Client: The target is a bacterial exonuclease domain-containing protein.

Target sequence: MSAGANDARHEAVLEAGRILAEHPVYLDTETTGLDAGDQIVEICVLDHDGSVLVDSLVKSACRISPGAAAVHGITEGAVRDAPMWPEVWPAVEAALRGRLVAIYNAPFDLRMIEQSHRAHGLAGRPRVDARCLMELYARFRGDWSGRRGGYRWHRLEDAGWQCGIEQKQAHRARADAWLASAVLHHVAGQGSRPR

Starting minibinder: MRLSERIISTLESAREFGEEPVTPEYESLMERAARVAEMLEDGEEPDEDEVEEVLDELYSAFDEGHYYPALPFYIFLIEALAER

Structure prediction before any mutation:
Amino acid sequence: MSAGANDARHEAVLEAGRILAEHPVYLDTETTGLDAGDQIVEICVLDHDGSVLVDSLVKSACRISPGAAAVHGITEGAVRDAPMWPEVWPAVEAALRGRLVAIYNAPFDLRMIEQSHRAHGLAGRPRVDARCLMELYARFRGDWSGRRGGYRWHRLEDAGWQCGIEQKQAHRARADAWLASAVLHHVAGQGSRPR
Amino acid sequence: MRLSERIISTLESAREFGEEPVTPEYESLMERAARVAEMLEDGEEPDEDEVEEVLDELYSAFDEGHYYPALPFYIFLIEALAER
């Protein structure tokens, strides 16, 4: 039995515990699509204890693609009277300031914030002290690919299922932010398992 | 919309809205990914080594490129189609 086969998993468990000890916030977004011109149409930030700091629809400057609407169910009509990104961003920035921010697939959501800023001419971009839960979970799962030189990524929904987490039907970004927090708690809890 | 068409749409959007130039390497990768996706969607069996090579390159491009946020989603979708 190789001690090295368990090192990445053990380190992921320890890292999950360190993240939780920092009392992170959790962030998730829904978007008009996945591409360079797309923008945020829903954002949620949860505090470390699961309380809601931000939960808002966002009026998009561009149309919601049919593919995106099929996934999250947010229609053009649903956001017609929602605040625009510049009206939502101050609350988001305040919720993230000084906090460690846990995000499942952090590069995606951070890029969508950047794209939403550009669409509205917002200057400056705060530094976000982010941790990508998708990469952490990949190491925890340990599905190494020698060809790729890395661990297989898992969808958030799959990670939830693999962790035995009951997934509630609730707000889309809020539901996913909560699920990300539940996955992180599950991983951290593996460090206290009996031998 | 078919995954193959969506991948090409991402490339077109990157040309129109991206902050950085679309490189020939990225264009080639996205076209190859779209071709693999199209074969899988049509029920064909693309060469297994080609599928893995495309996936490996998508992983690598994501690590290197900040304006391509869709790549992990395309990786997941190609993997799902290849498992059928």

Every structure and binding effect discussed here is computed, not measured. What does S9A/A14L do to the binder?

Consultant: Predicted binding is essentially unchanged. In helix 1, position 9 only grazes target D35 and position 14 only grazes target A36, before and after. Binder S13 gains a hydrogen bond to the A36 backbone, without evident benefit. The starting design stays as the parent, the best design so far and the basis of the next mutant.

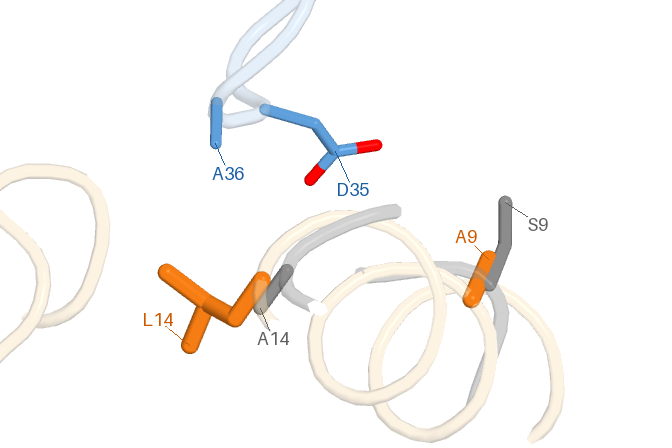
S9A/A14L beside target D35 and A36, with old side chains in gray, new ones in orange and target residues in blue. Dashes in these pictures mark polar contacts in a single prediction; only those that persist from model to model count as bonds in the text.

Client: What about E19F?

Consultant: Predicted affinity is far lower. The binder's loop residue E19 lies against target R118 and forms a salt bridge with it. Phenylalanine cannot supply that negative charge, which may explain the loss, though the mutant has no dependable bound structure to check.

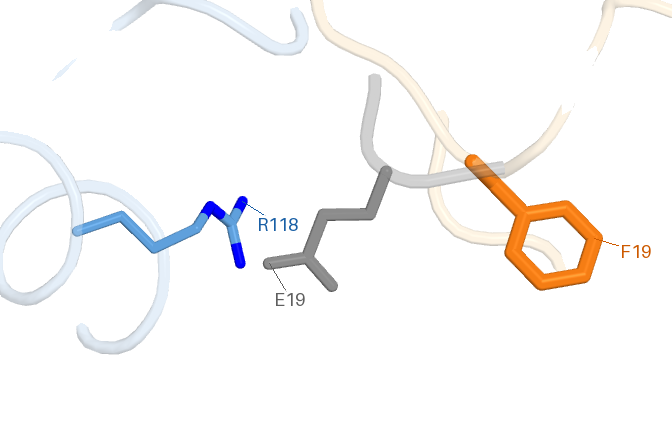
E19F overlaid on the parent's pose, near target R118.

Client: And F73M?

Consultant: It ranks lower than the parent. F73, in helix 4, rests against target L34 and F108. Methionine is also hydrophobic, but a flexible chain may fill this space less well than a flat ring. Where the mutant would sit is uncertain.

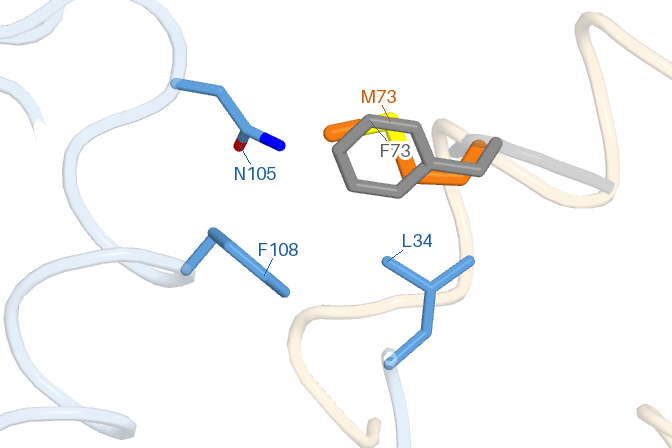
F73M with target L34, N105 and F108.

Client: How does F76D fare?

Consultant: It is predicted to bind far more weakly. F76 reaches from helix 4 to target M134, W153, H154 and R155. The mutant cannot be placed reliably, but a short, charged aspartate presumably gives up much of that packing and is costly to bury.

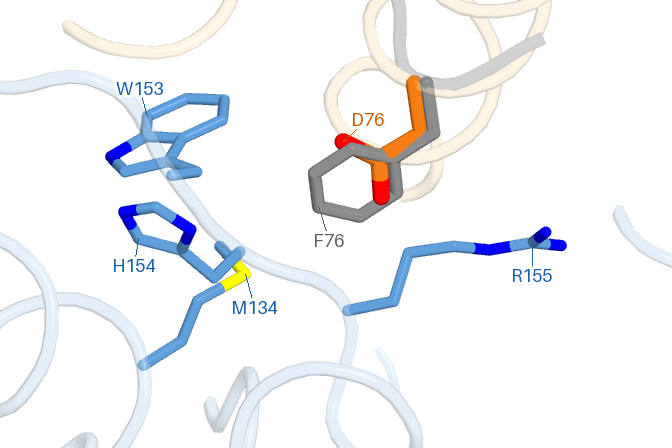
F76D overlaid on the parent's pose, with target M134, W153, H154 and R155.

Client: What happens with E52L/P72M?

Consultant: This mutant scores far below the parent. E52, in helix 3, touches target R147 and forms a salt bridge with R148, while P72 in helix 4 fits against target M134 and W153. Leucine removes a charge, and methionine needs more room than proline. Either could be responsible, and the new contacts are unresolved.

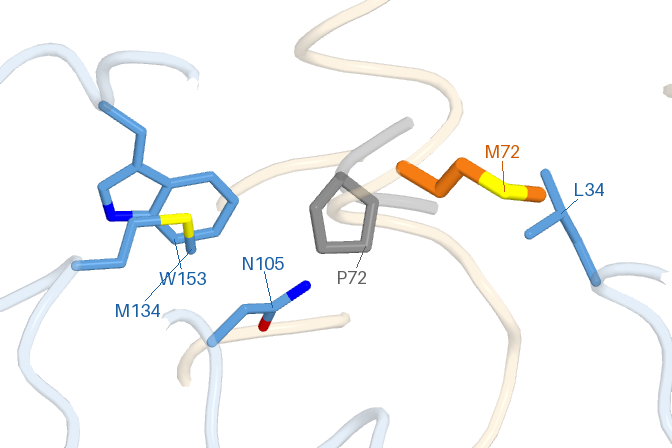
P72M overlaid on the parent's pose, with target L34, N105, M134 and W153.

Client: And Y67F?

Consultant: Predicted affinity stays about level. The binder's loop tyrosine only brushes target R111, whereas phenylalanine, lacking the hydroxyl, settles against target P107. That contact brings no clear advantage, so the parent is kept.

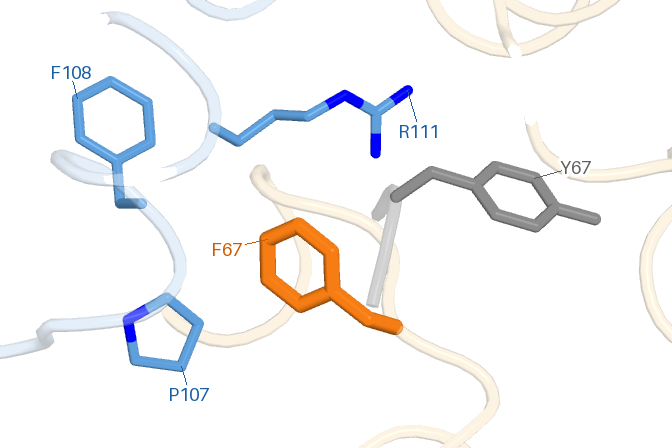
Y67F near target P107, F108 and R111, with the parent overlaid on the mutant's pose.

Client: What does R6S do?

Consultant: Predicted binding is sharply reduced. R6, in helix 1, forms a salt bridge with target D35, and serine has neither the reach nor the charge to replace it. That is the likely cause, although the mutant's position on the target is unclear.

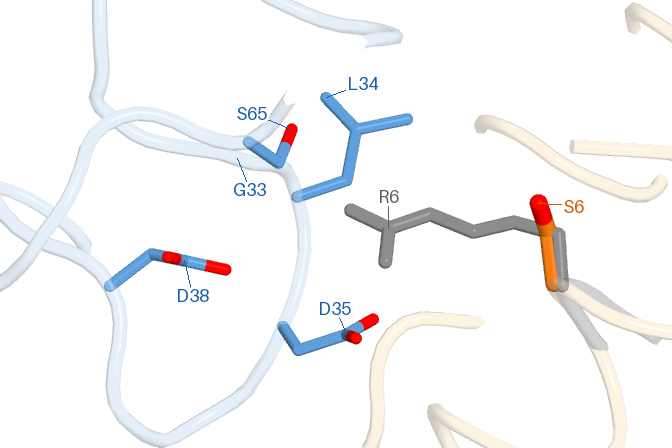
R6S overlaid on the parent's pose, near target L34, D35 and D38.

Client: How about D49W?

Consultant: It ranks far lower. D49, in helix 3, holds target R147 through a salt bridge and a hydrogen bond involving the backbone. No trustworthy complex emerges for the mutant, but a bulky, neutral tryptophan cannot keep the charge pairing and may crowd the target loop.

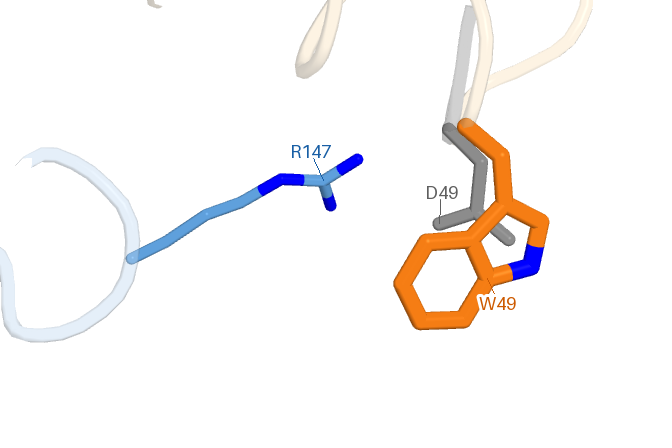
D49W overlaid on the parent's pose, beside target R147.

Client: What comes of D63E/L77D?

Consultant: Predicted affinity is much higher, and this mutant becomes the parent. Neither old residue has a lasting contact with the target. Now D77, in helix 4, forms a salt bridge with target R155, and the longer E63, in helix 3, reaches target W153, despite approaching the like charge of target E135. Binder Y59 also trades its hydrogen bond to the target's W153 backbone for one to the Y151 backbone, and leans against G150 and Y151. The new salt bridge is a plausible contributor, but this pair alone cannot separate the two replacements.

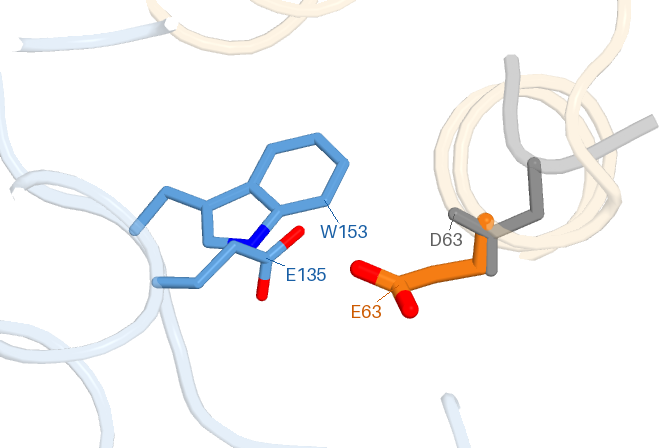
D63E with target E135 and W153.

Client: What does D56T do on that parent?

Consultant: Predicted binding is improved, so T56 is carried forward. D56, in helix 3, lies against target R147 and R148 and forms salt bridges with both, whereas threonine simply rests against R148. These contacts do not explain the gain, a reminder that a modelled salt bridge need not be the best use of a position.

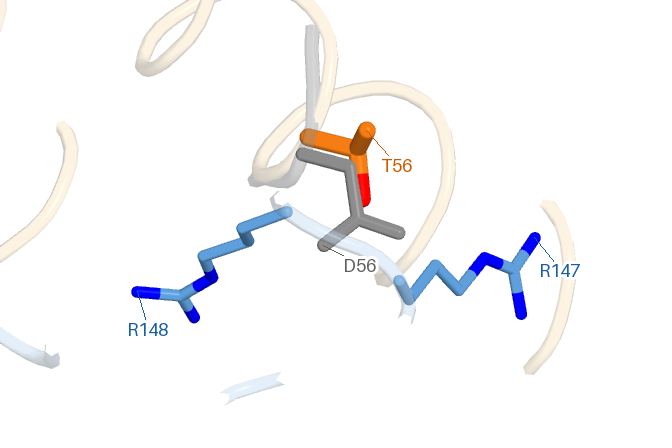
D56T with target R147 and R148.

Client: And Y59R/P69F?

Consultant: The pair is predicted to bind much more weakly. At position 59 in helix 3, arginine keeps tyrosine's contacts with target R148, G150 and W153 and the hydrogen bond to the Y151 backbone, but loses the packing against Y151. In the binder's loop, F69 touches target F108 and R111 just as proline does, and binder L55 gains contact with target R148. An added positive charge among target arginines may be unfavorable, or the loop may need proline's rigidity; neither effect is isolated.

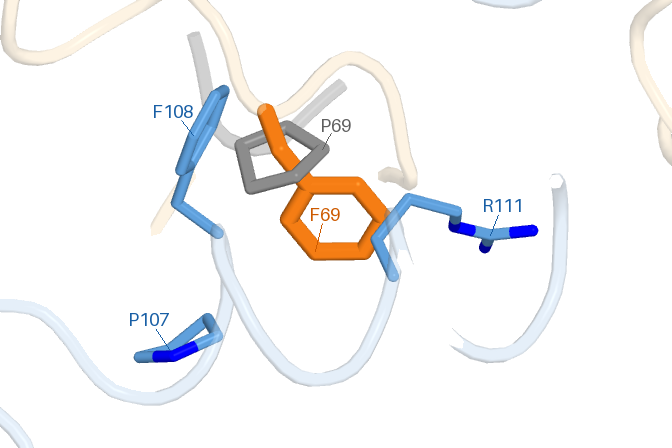
P69F with target P107, F108 and R111.

Client: What about Y68L?

Consultant: It ranks about level with the parent, which is retained. Either side chain at this loop position makes only glancing contact with target R111, so the ring seems to contribute little. Binder S13 loses a hydrogen bond to target D35 at no apparent cost.

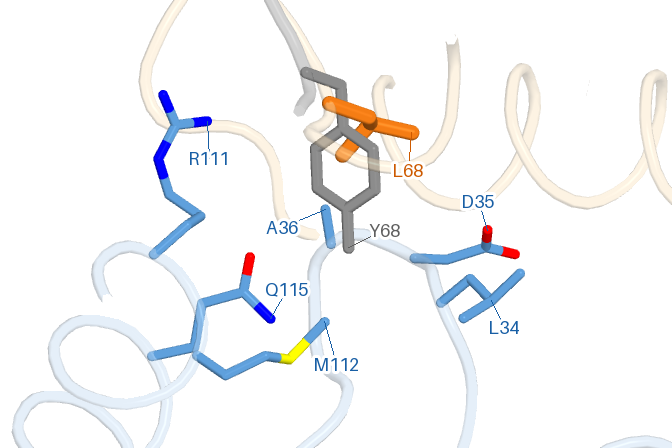
Y68L with nearby target residues, including D35, R111 and Q115.

Client: How does T10K/A14F compare?

Consultant: It scores far below the parent. In helix 1, T10 touches target D35 and hydrogen bonds to it. Lysine stays against D35, forming a salt bridge there and a hydrogen bond to the target's L34 backbone, while F14 makes fuller contact with target A36 than alanine does. These favorable-looking contacts do not account for the drop. Perhaps one or both larger side chains are hard to accommodate.

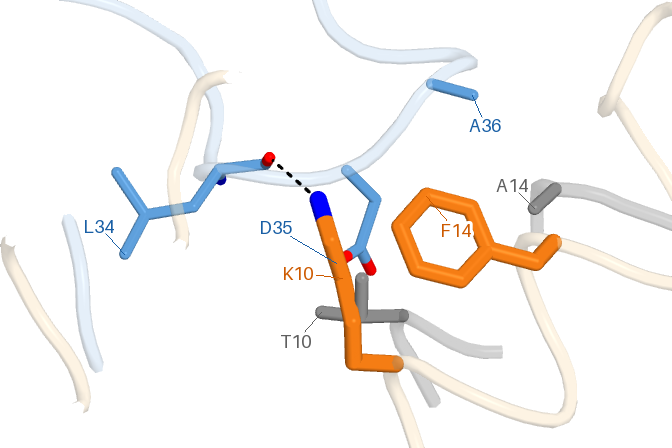
T10K/A14F with target L34, D35 and A36.

Client: And E52Q?

Consultant: Predicted affinity is lower. Both glutamate and glutamine lie against target R147, with no salt bridge here even in the parent. Elsewhere, binder S13 loses its hydrogen bond to target D35, and binder Y59 leaves target G150 and moves its hydrogen bond from the Y151 backbone to that of W153. Since glutamine is similar in size but neutral, longer-range attraction to the target's arginines may matter.

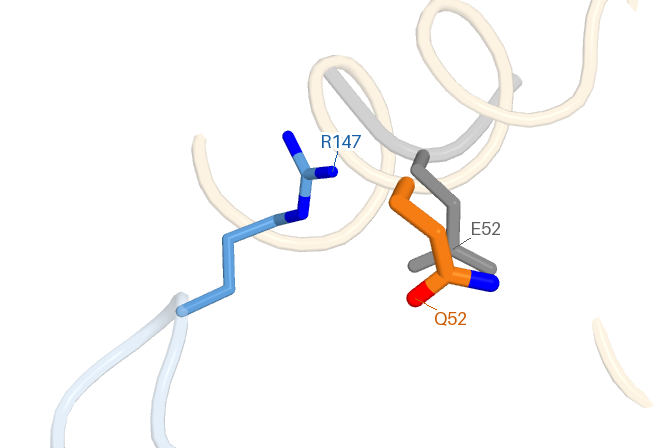
E52Q beside target R147.

Client: What happens with L55W/F76E?

Consultant: Predicted binding is greatly reduced. L55, in helix 3, only skims target R148, while F76 sits against target W153, H154 and R155. The mutant's binding arrangement is uncertain. As with F76D, an acid replaces the ring, which could be enough, but the bulky tryptophan may also contribute.

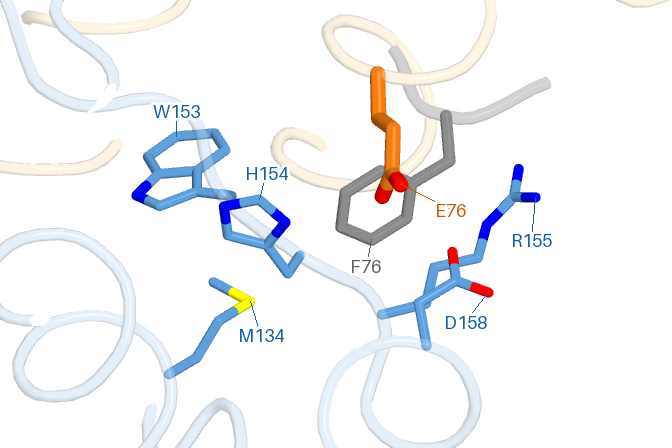
F76E with target M134, W153, H154, R155 and D158.

Client: What about E79K?

Consultant: The mutant ranks far lower. E79, in helix 4, forms salt bridges with target R148 and R152. Lysine reverses the charge, probably turning attraction into repulsion, though there is no reliable structure to show it.

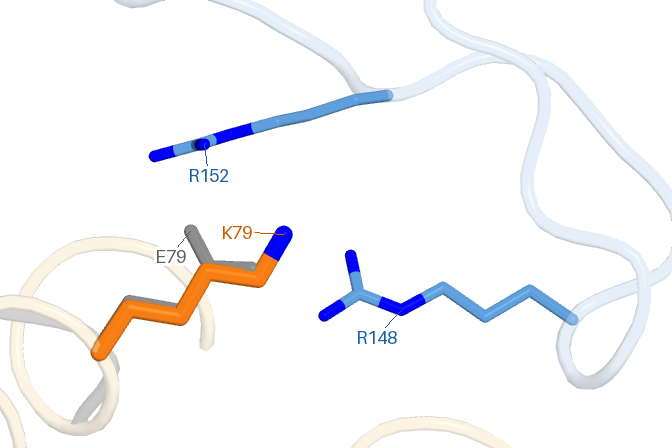
E79K overlaid on the parent's pose, with target R148 and R152.

Client: How does Y67L fare?

Consultant: It is predicted to bind more tightly and becomes the parent. Tyrosine's marginal contact with target R111 gives way to a hydrogen bond from the L67 backbone. Binder H66 also comes against target P107, and binder Y74 against target L34. Since Y67F makes little difference on the starting design, a smaller, nonaromatic side chain may let the loop settle in a way that removing only the hydroxyl does not.

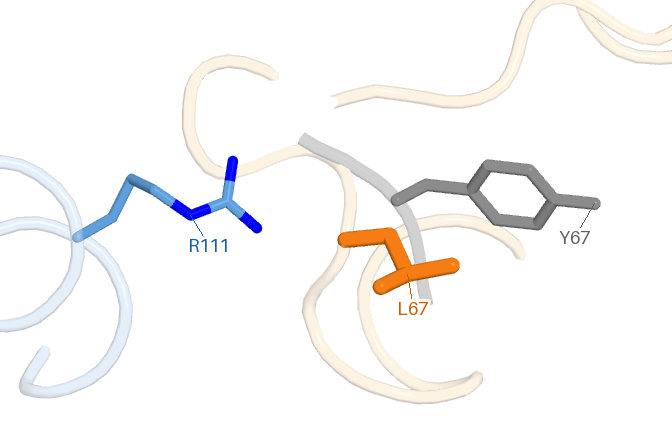
Y67L beside target R111.

Client: And D77Q?

Consultant: Predicted affinity is much lower, so D77 stays. Glutamine loses the salt bridge to target R155 and finds no persistent contact in its place. Also gone are binder S9's hydrogen bond to target D35, binder E20's salt bridge with target R111 and binder H66's contact with target P107. Neither leucine nor glutamine engages R155, which suggests that D77's charge contributes to the D63E/L77D gain, while leaving the role of E63 open.

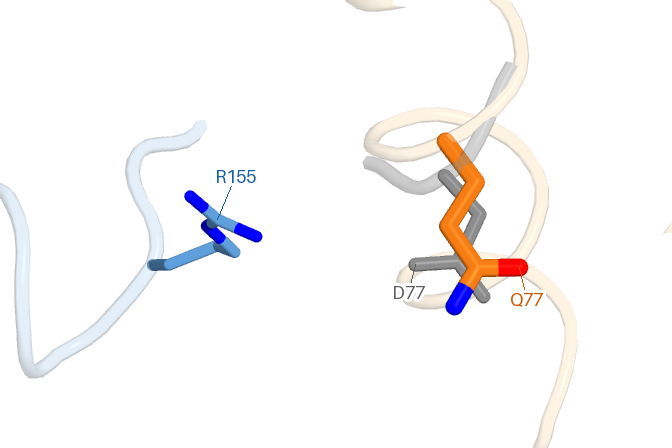
D77Q beside target R155.

Client: Which design ranks highest overall?

Consultant: The one carrying D56T/D63E/Y67L/L77D. It scores far above the start, and its interface is predicted with confidence.

Final sequence: MRLSERIISTLESAREFGEEPVTPEYESLMERAARVAEMLEDGEEPDEDEVEEVLTELYSAFEEGHLYPALPFYIFDIEALAER

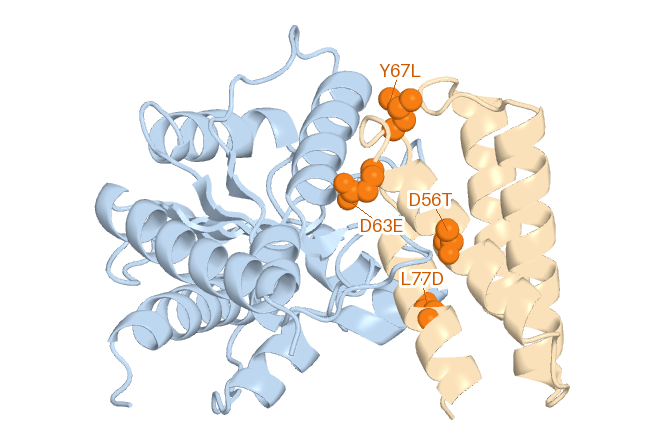
The whole final complex, with the target in pale blue, the binder in pale orange and the side chains of D56T/D63E/Y67L/L77D as orange spheres.

Client: What does this target want from a binder?

Consultant: The predictions favor a hydrophobic center bordered by acidic side chains. In the center, binder Y59, F62, P72, I75 and F76 gather around target W153, while binder P69, A70 and F73 cover the patch formed by target L34 and F108. Single replacements support aromatic rings at 73 and 76; the case for Y59, P69 and P72 rests on contacts and paired replacements.

Around that center, they favor acids at binder positions 19, 49, 77 and 79, facing target R118, R147, R155 and the R148/R152 pair respectively, and glutamate over glutamine at 52. Position 56 is the exception, with threonine ranking above aspartate. Leucine is preferred at 67, where the backbone meets target R111. Near target D35, the final binder uses small hydrogen-bonding residues at 9 and 10, although S9 appears dispensable. R6 ranks far above serine, even though its salt bridge is absent from the final model.

The predictions argue against putting an acid at 76, reversing the charge at 79, removing the other favored acids, or enlarging positions 10 and 14 together.